# A Minibinder on a UBC Core Domain: A Worked Example

The surface to be covered is a mostly greasy patch edged with charge. One helix of the target supplies leucines, a methionine and several polar or charged residues; neighbouring strands and loops add isoleucine, proline, tyrosine and arginine. The target is a UBC core domain-containing protein from Opisthokonta, and this domain is the characteristic fold of ubiquitin-conjugating enzymes. Structures and outcomes alike are computed by a model judging the interface; nothing here is measured.

Target sequence: MAYKRRLLKEMQTLLDLSIPGLKFIPTEDGINHWYVDINIVDNPIYDPAHAFRLEIVAGDEYPIEPPMVKFIGQEIPLHPHVYSNGHICLNILGDGWTPAQSIRSIALSIQSMLQGNTKNERPPDDERYISHAPQNPRSSGWVYHDDNV

Starting binder, a 63-residue minibinder: MPSPFMRKIARKMERGETLTREELIELKLRFLERLLRRARREGDRETEEVAESLMAKLRRAAQ

Predicted complex (target, then binder):
């Protein structure tokens, strides 16, 4: 990991952090691999008792490149920017990425995106997208910069 | 082989089940203990100091 000090600083923040509706869960794979449990309160689309699980994996080029970020598990939130395979259409995960973003800021942005949602639906291209999307866009060394690649 | 605790956590994660506060604290402590052992073996003082500090904080929070 070329940017270990950045990841170590983030780990220190994430393990000590208390944000309502967010639980940062470390993994055995190292300081670059996190789960985040997200609860959404005060939005009738989502059950406040159900946690959505986010997987965040910082690759070797993090924070120059964005991390891999997707929802996992059986409870993928309904949102016009969240595909049924858990992939997320959000600018900071692609073309809008800067090294000023962090695992914490990503989790907060996604929580805010769900919290502000008013549409109980998938993206209109969901079926087409999931039939052609890689199962794990970062696990095979693929570059994932936008929805057209 | 993973411990009984880690097997329990792995099953909960595979099923999408929520970890309790106590389970999350224990998971964090085990993660930091492994990180600390590795840092000591490799002579990585910065990681060692961070892990020790966080473990002390988490143990106090568990009381």
């Amino acid at each position: 990991m070329a940017y270990k000090r950045r990841l170590l600083k983030e780990m220190q923040t994430l393990l000590d952090l208390s944000i309502p509706g967010l639980k940062f869960i470390p993994t055995e794979d190292g300081i670059n691999h996190w789960y985040v449990d997200i609860n959404i309160v005060d939005n009738p689309i989502y059950d406040p008792a159900h946690a959505f699980r986010l997987e965040i994996v910082a690759g070797d080029e993090y924070p120059i490149e964005p991390p891999m970020v997707k929802f996992i598990g059986q409870e993928i939130p309904l949102h016009p920017h969240v595909y049924s395979n858990g992939h997320i259409c959000l600018n900071i995960l692609g073309d809008g990425w800067t090294p000023a973003q962090s695992i914490r800021s990503i989790a907060l942005s996604i929580q805010s995106m769900l919290q502000g949602n008013t549409k109980n639906e998938r993206p209109p291209d969901d079926e087409r997208y999931i039939s052609h999307a890689p199962q794990n866009p970062r696990s095979s060394g693929w570059v994932y910069h936008d929805d057209n690649v | 082989m993973p411990s009984p605790f880690m097997r329990k956590i792995a099953r909960k994660m595979e099923r999408g089940e929520t970890l309790t506060r106590e389970e999350l604290i224990e998971l964090k402590l085990r993660f930091l203990e492994r990180l600390l052992r590795r840092a000591r073996r490799e002579g990585d003082r910065e990681t060692e100091e961070v892990a020790e500090s966080l473990m002390a904080k988490l143990r106090r929070a568990a009381q």

In the starting model, the binder's helix 2 lies at the centre. Its Phe31, Leu32 and Leu35 meet the target's Met11, with Leu15 and Ile31 close by, while Leu24 and Lys28 reach Lys23, Ile25, Leu15 and Pro26. Helix 3 lines Leu8, Gln12 and Asp16 on the target. Binder residues Met13 and Glu17 hold Arg53 through backbone hydrogen bonds. Each round changes the reference, the best design so far, by one mutation.

## Round 1: F31W

Binding of this binder to the target, given F31W, is predicted to stay about level, so the reference stands. Phe31, in helix 2, packs against the target's Met11, Leu15 and Pro26. Trp31 keeps all three, adds Ile31, and its side chain hydrogen-bonds to the backbone of Thr27. Elsewhere, binder Leu32 loses Met11. Perhaps the gains and losses offset; both side chains are large, greasy aromatics.

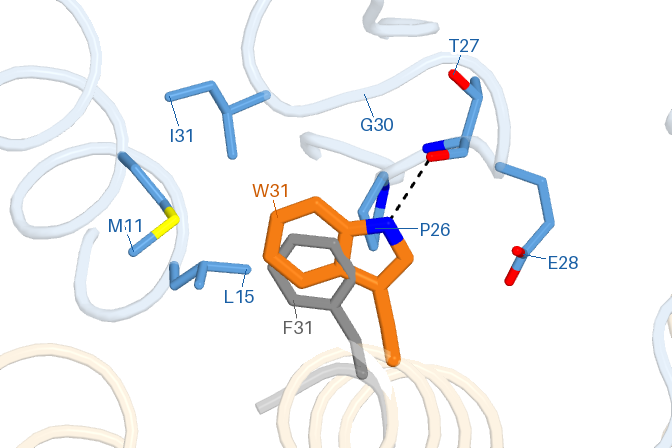
Close-up of F31W, with the old side chain gray, the new one orange, and target residues including Met11, Leu15, Pro26 and Thr27 blue. These views use one predicted model apiece and draw its polar contacts as dashes; some don't hold up in repeat predictions, and the text doesn't count them.

## Round 2: F31L

Here's what F31L is predicted to do to this binder: it lowers affinity by a large margin, and the reference stands. The same helix 2 position now carries leucine, and the model finds no pose it can trust, so no replacement contacts can be read. Leucine is greasy but smaller and not aromatic. Since tryptophan holds level here, the likely inference is that this pocket wants an aromatic ring.

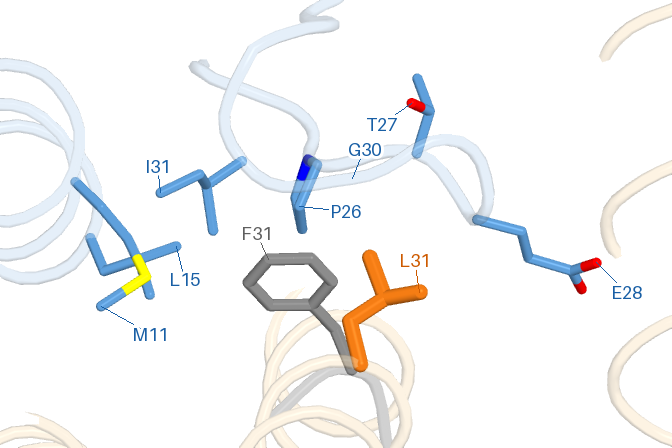
Close-up of F31L, laid onto the earlier design's pose, with target residues including Met11, Leu15 and Pro26.

## Round 3: V50S

Binding-wise, the V50S variant is predicted to be badly impaired; the reference is kept. Val50 sits in helix 3 and packs against the target's Gln12. With serine there, the model no longer settles on a reliable pose. Serine is smaller and polar, so it probably offers too little greasy surface.

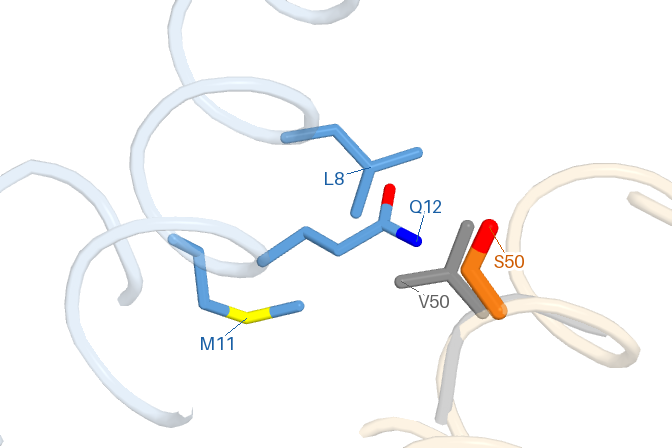
Close-up of V50S, laid onto the earlier design's pose, with target residues Leu8, Met11 and Gln12.

## Round 4: T47W

Mutation T47W, predicted effect: strongly unfavorable for binding. The reference does not change. Thr47, in helix 3, is a small residue resting against the target's Leu8. Tryptophan is far bulkier, and the predicted complex loses its dependable pose. A plausible reading is that the space beside Leu8 is too tight for so large a side chain.

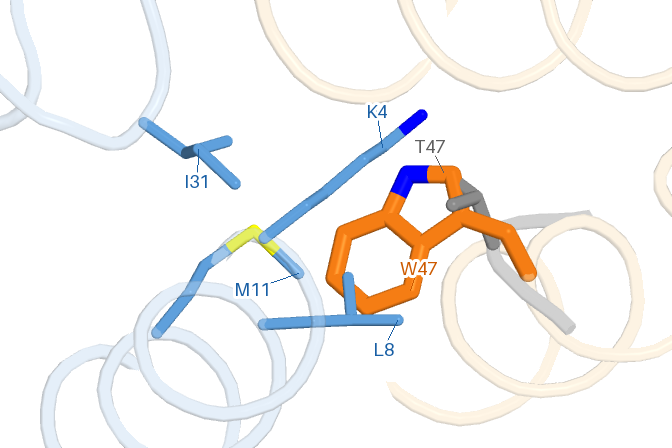
Close-up of T47W, laid onto the earlier design's pose, with target residues Lys4, Leu8, Met11 and Ile31.

## Round 5: E46D

Binding of this binder to the target, given E46D, is predicted to remain about the same, and the reference carries on. In helix 3, Glu46 forms a salt bridge with the target's Arg5 and packs against Leu8. Aspartate has the same charge on a shorter side chain, and only faint contact with either residue remains. The contacts weaken but the prediction does not, a mismatch they leave unexplained.

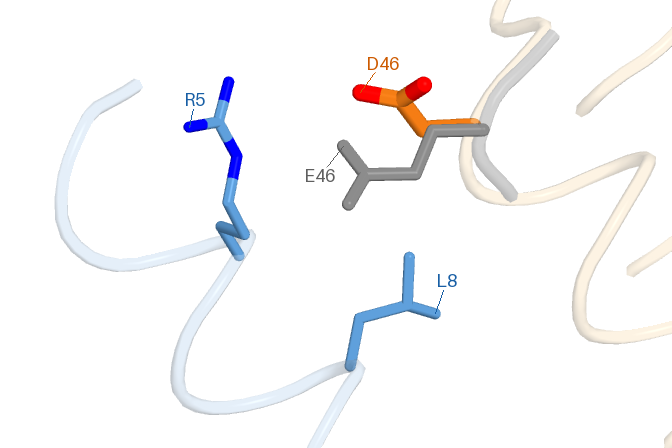
Close-up of E46D, with target residues Arg5 and Leu8.

## Round 6: V50F

Here's what V50F is predicted to do: it lowers affinity, though less drastically than serine at the same helix 3 position. The reference stays. Val50 touches the target's Gln12; Phe50 gives that up for Leu8, and binder Leu32 loses Met11. Phenylalanine is greasy, so polarity cannot be the fault here. Its size is the likelier problem.

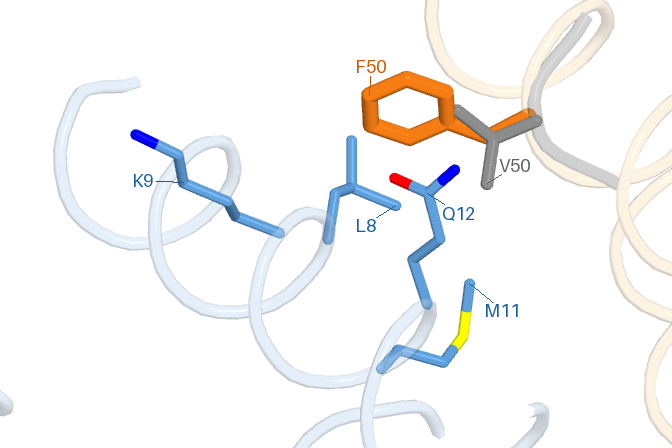
Close-up of V50F, with target residues Leu8, Lys9, Met11 and Gln12.

## Round 7: L32D

Binding-wise, the L32D variant is expected to be severely impaired, leaving the reference in place. Leu32, in helix 2, packs against the target's Met11 and Leu15, two greasy residues. Aspartate brings a negative charge, and no trustworthy pose survives. Burying charge against such neighbours is costly, which probably accounts for the fall.

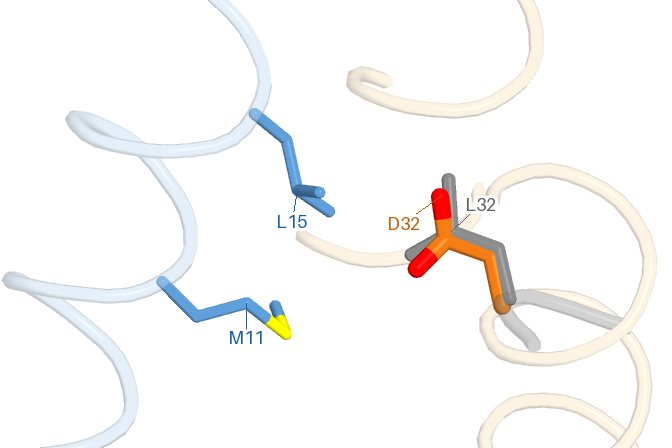
Close-up of L32D, laid onto the earlier design's pose, with target residues Met11 and Leu15.

## Round 8: V50I

Mutation V50I, predicted effect: favorable for binding, by a plain margin. This variant becomes the new reference, so Ile50 is carried forward. Isoleucine keeps valine's contact with the target's Gln12 from helix 3. Elsewhere, the backbone of binder Leu19 gains a hydrogen bond to Lys23, while Glu46 no longer packs on Leu8. Isoleucine is slightly larger than valine and just as greasy; that modest extra bulk may be what helps, given that serine and phenylalanine both do worse.

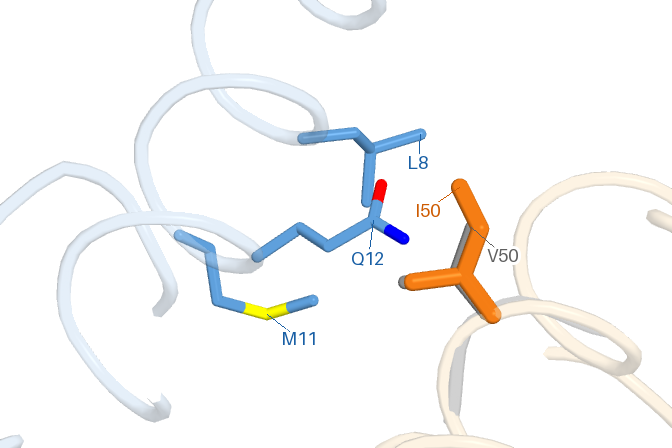
Close-up of V50I, with target residues Leu8, Met11 and Gln12.

## Round 9: A10L

Binding of this binder to the target, given A10L, is predicted to drop sharply, so the reference with Ile50 remains. Ala10 lies in helix 1 and makes no steady contact with the target; neither does Leu10. The losses appear elsewhere: the backbone hydrogen bonds from binder Glu17 to Arg53 and from Leu19 to Lys23, and the packing of Leu24 on Ile25. Leucine's greater bulk may disturb the binder itself, but the contacts do not show how.

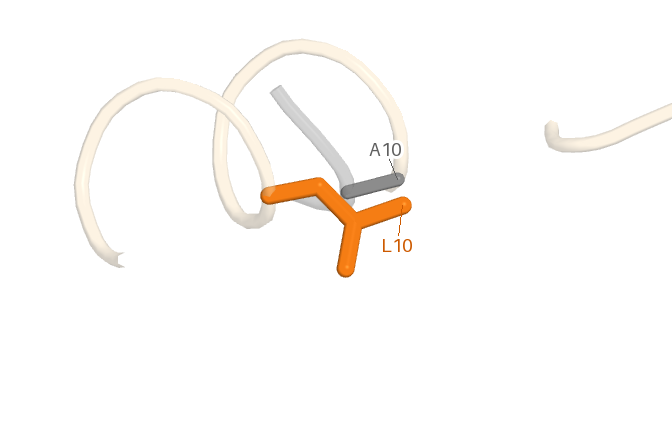
Close-up of A10L, where no target residue is close enough to be drawn.

## Round 10: E48A

Here's what E48A is predicted to do to this binder: it leaves affinity about unchanged, and the reference stays put. Glu48 is a helix 3 residue with no steady contact to the target, and Ala48 has none either. Removing a charge that touches nothing on the target would reasonably cost little.

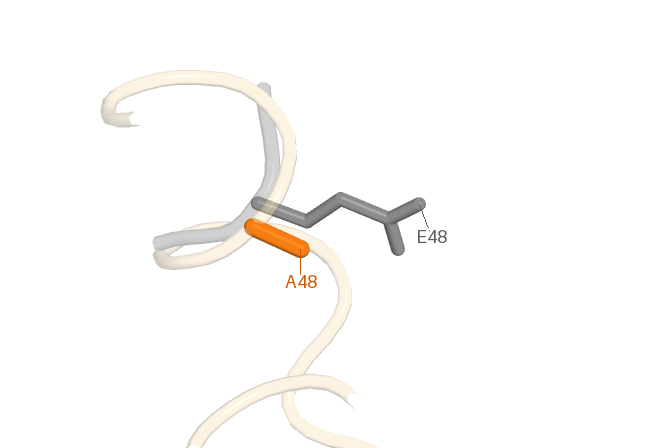
Close-up of E48A, where no target residue is close enough to be drawn.

## Round 11: P2K

Binding-wise, the P2K variant is predicted to be about unchanged, and the reference is retained. Pro2 sits in the loop at the start of the chain, away from the target. Lys2 comes only within fleeting reach of the target's Glu28. The charges are opposite, but so slight a contact probably adds little.

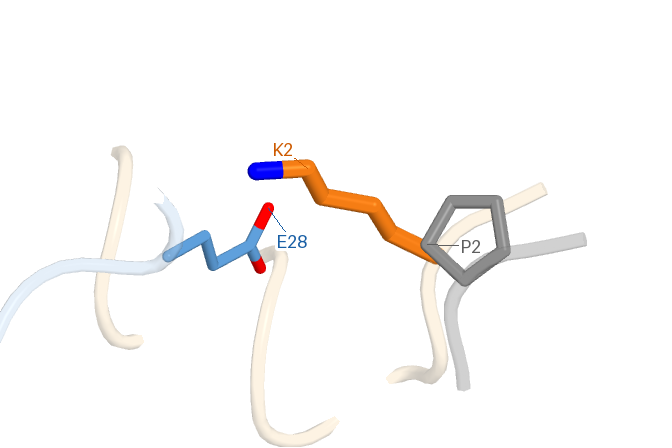
Close-up of P2K, with target residue Glu28.

## Round 12: L35M

Mutation L35M, predicted effect: unfavorable for binding. The reference holds. In helix 2, Leu35 packs against the target's Met11 and Ile31, and Met35 keeps both. The differences lie elsewhere. Binder Leu24 and Ile25 now meet the target's Leu17, and Leu27 meets Pro26, but Phe31 loses Leu15 and Lys57 loses its packing and salt bridge with Asp16. Those losses may outweigh the gains; why methionine provokes them is not evident.

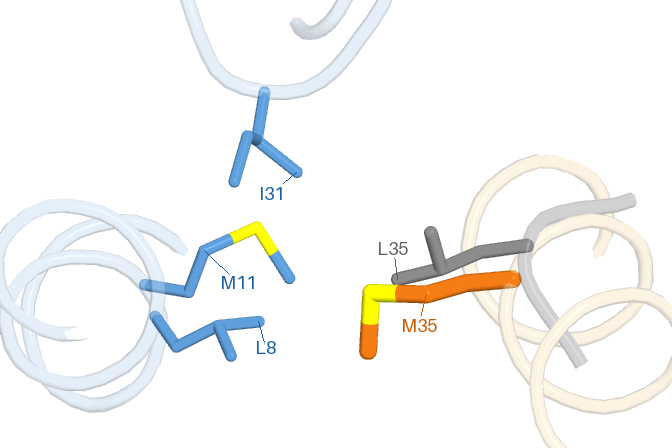
Close-up of L35M, with target residues Leu8, Met11 and Ile31.

## Round 13: L32E

Binding of this binder to the target, given L32E, is predicted to fall steeply, and the reference is unchanged. Leu32 packs from helix 2 on the target's Leu15 and Met11. Glutamate has a longer side chain than aspartate but the same negative charge, and again the model gives no reliable pose. With both acids failing, charge in a greasy setting remains the simplest inference.

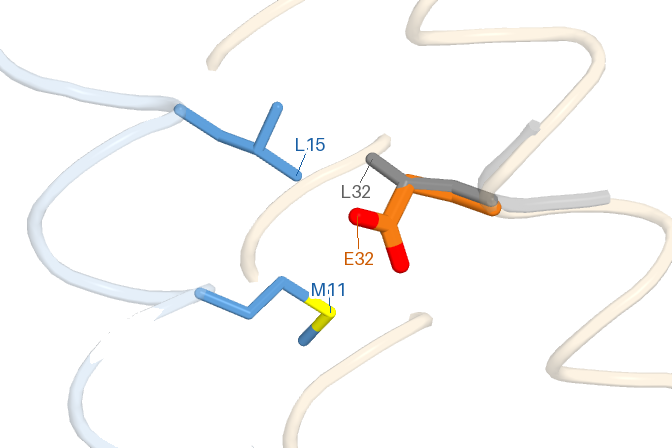
Close-up of L32E, laid onto the earlier design's pose, with target residues Met11 and Leu15.

## Round 14: R34V

Here's what R34V is predicted to do: it lowers affinity, so the reference is kept. Arg34, in helix 2, packs against the target's Glu28, a residue of opposite charge. Val34 makes no steady contact. The interface also changes as it does with L35M: new packing on Leu17 and Pro26, but Phe31 parted from Leu15 and Lys57 from Asp16. Losing the positive charge beside Glu28 probably contributes, though its share cannot be separated from these wider changes.

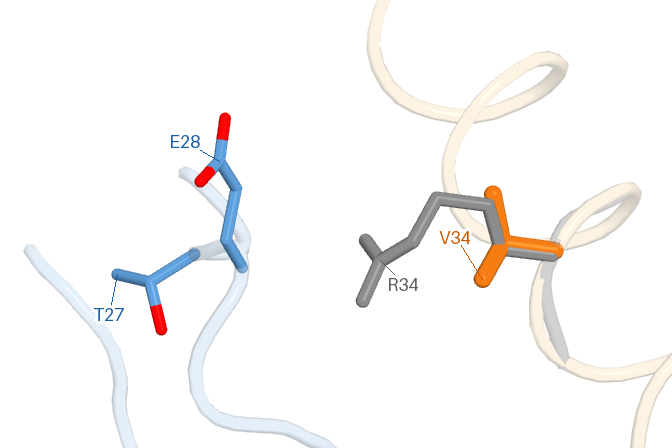
Close-up of R34V, with target residues Thr27 and Glu28.

## Round 15: L24E

Binding-wise, the L24E variant is predicted to be heavily impaired, and the reference stands. Leu24, near the start of helix 2, packs on the target's Lys23 and Ile25. Glu24 keeps Lys23, whose charge is opposite, but loses Ile25. Binder Glu17 also loses its backbone hydrogen bond to Arg53, Leu19 its packing on Ile25, and Lys57 its packing on Asp16. Attraction to the lysine apparently does not repay the lost greasy contact.

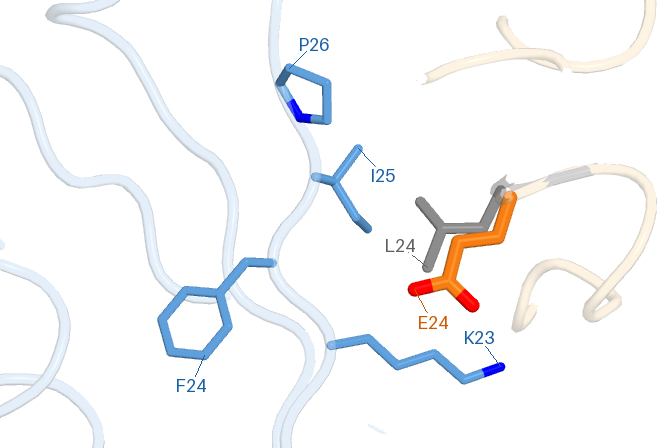
Close-up of L24E, with target residues Lys23, Phe24, Ile25 and Pro26.

## Round 16: L27R

Mutation L27R, predicted effect: favorable for binding, by a plain margin. It becomes the new reference, now carrying both Arg27 and Ile50. Leu27, in helix 2, only grazes the target's Ile25 and Pro26. Arg27 packs against both, and its side chain hydrogen-bonds to the backbone of Pro26. Binder Leu19 loses its packing on Ile25, yet the longer, polar arginine seems to give more than is lost.

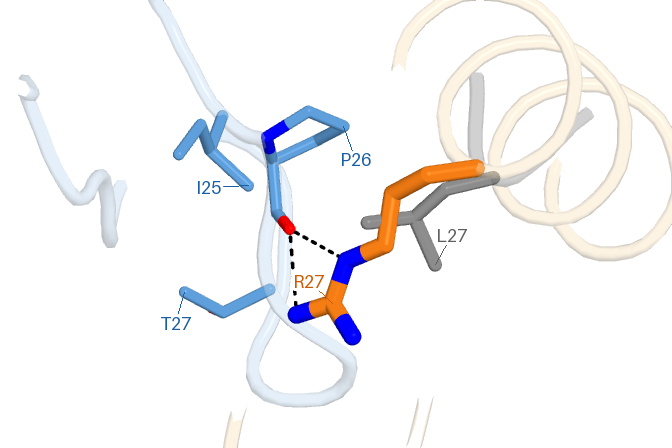
Close-up of L27R, with target residues Ile25, Pro26 and Thr27.

## Round 17: K28Y

Binding of this binder to the target, given K28Y, is predicted to drop, and the reference with Arg27 and Ile50 stays. Lys28, in helix 2, packs on the target's Leu15 and Pro26, and its side chain hydrogen-bonds to the backbone of Leu15. Tyr28 keeps the packing, adds Leu17 and Phe24, and hydrogen-bonds to the backbone of Phe24 instead. Binder Leu32 also regains Met11. More contacts do not mean a better prediction here; the loss of lysine's positive charge or its bond to Leu15 may matter, but the contacts do not settle it.

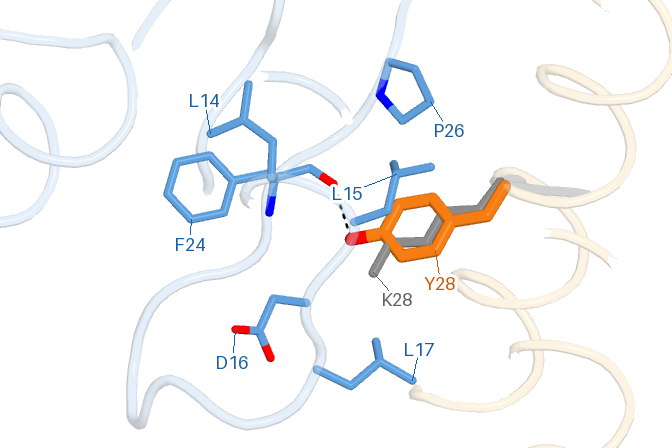
Close-up of K28Y, with target residues including Leu15, Leu17, Phe24 and Pro26.

## The final design

The best design overall is the starting binder with V50I/L27R. It is predicted to bind far better than the start, with a confidently modelled interface.

Final binder: MPSPFMRKIARKMERGETLTREELIERKLRFLERLLRRARREGDRETEEIAESLMAKLRRAAQ

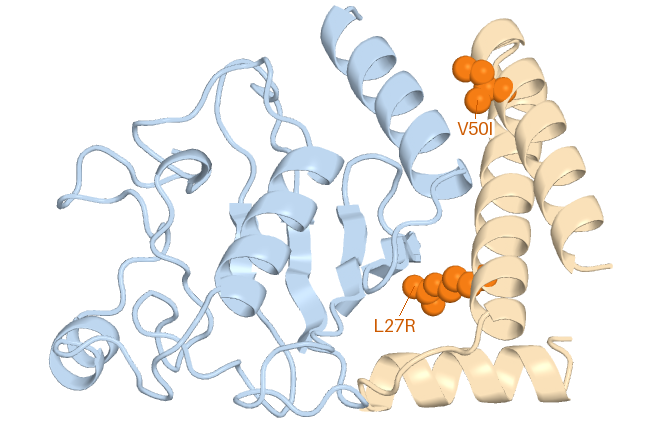
The whole final complex, with the target pale blue, the binder pale orange, and the side chains that differ from the start shown as orange spheres.

## What this target wants from a binder

The predictions favor a greasy core on helix 2. Position 31 wants a large aromatic for the target's Met11, Leu15 and Pro26: phenylalanine and tryptophan serve about equally, while leucine fails. Position 32 wants a greasy residue and tolerates neither acid tried. Position 24 wants leucine against Ile25 rather than glutamate, even with Lys23 nearby. Leucine is also preferred to methionine at position 35, for reasons that remain unclear.

Around that core, polar side chains earn their place. Arginine at 27 suits Ile25 and the backbone of Pro26, lysine at 28 is preferred to tyrosine, and arginine at 34 suits Glu28, though its replacement also alters contacts elsewhere.

On helix 3, size is the theme. Position 50 favors isoleucine, then valine, with phenylalanine worse and serine far worse. Position 47 should not be filled with tryptophan. At 46, either acid is predicted to serve near Arg5.

Avoid acids in the greasy centre, bulk beside Leu8, and the assumption that residues away from the target are all free to change: E48A is harmless in the model, but A10L is not. The contacts of Met13, Glu17, Asp44, Leu54 and Lys57 persist in the final model, but no mutation tests those positions directly, so their importance remains an inference.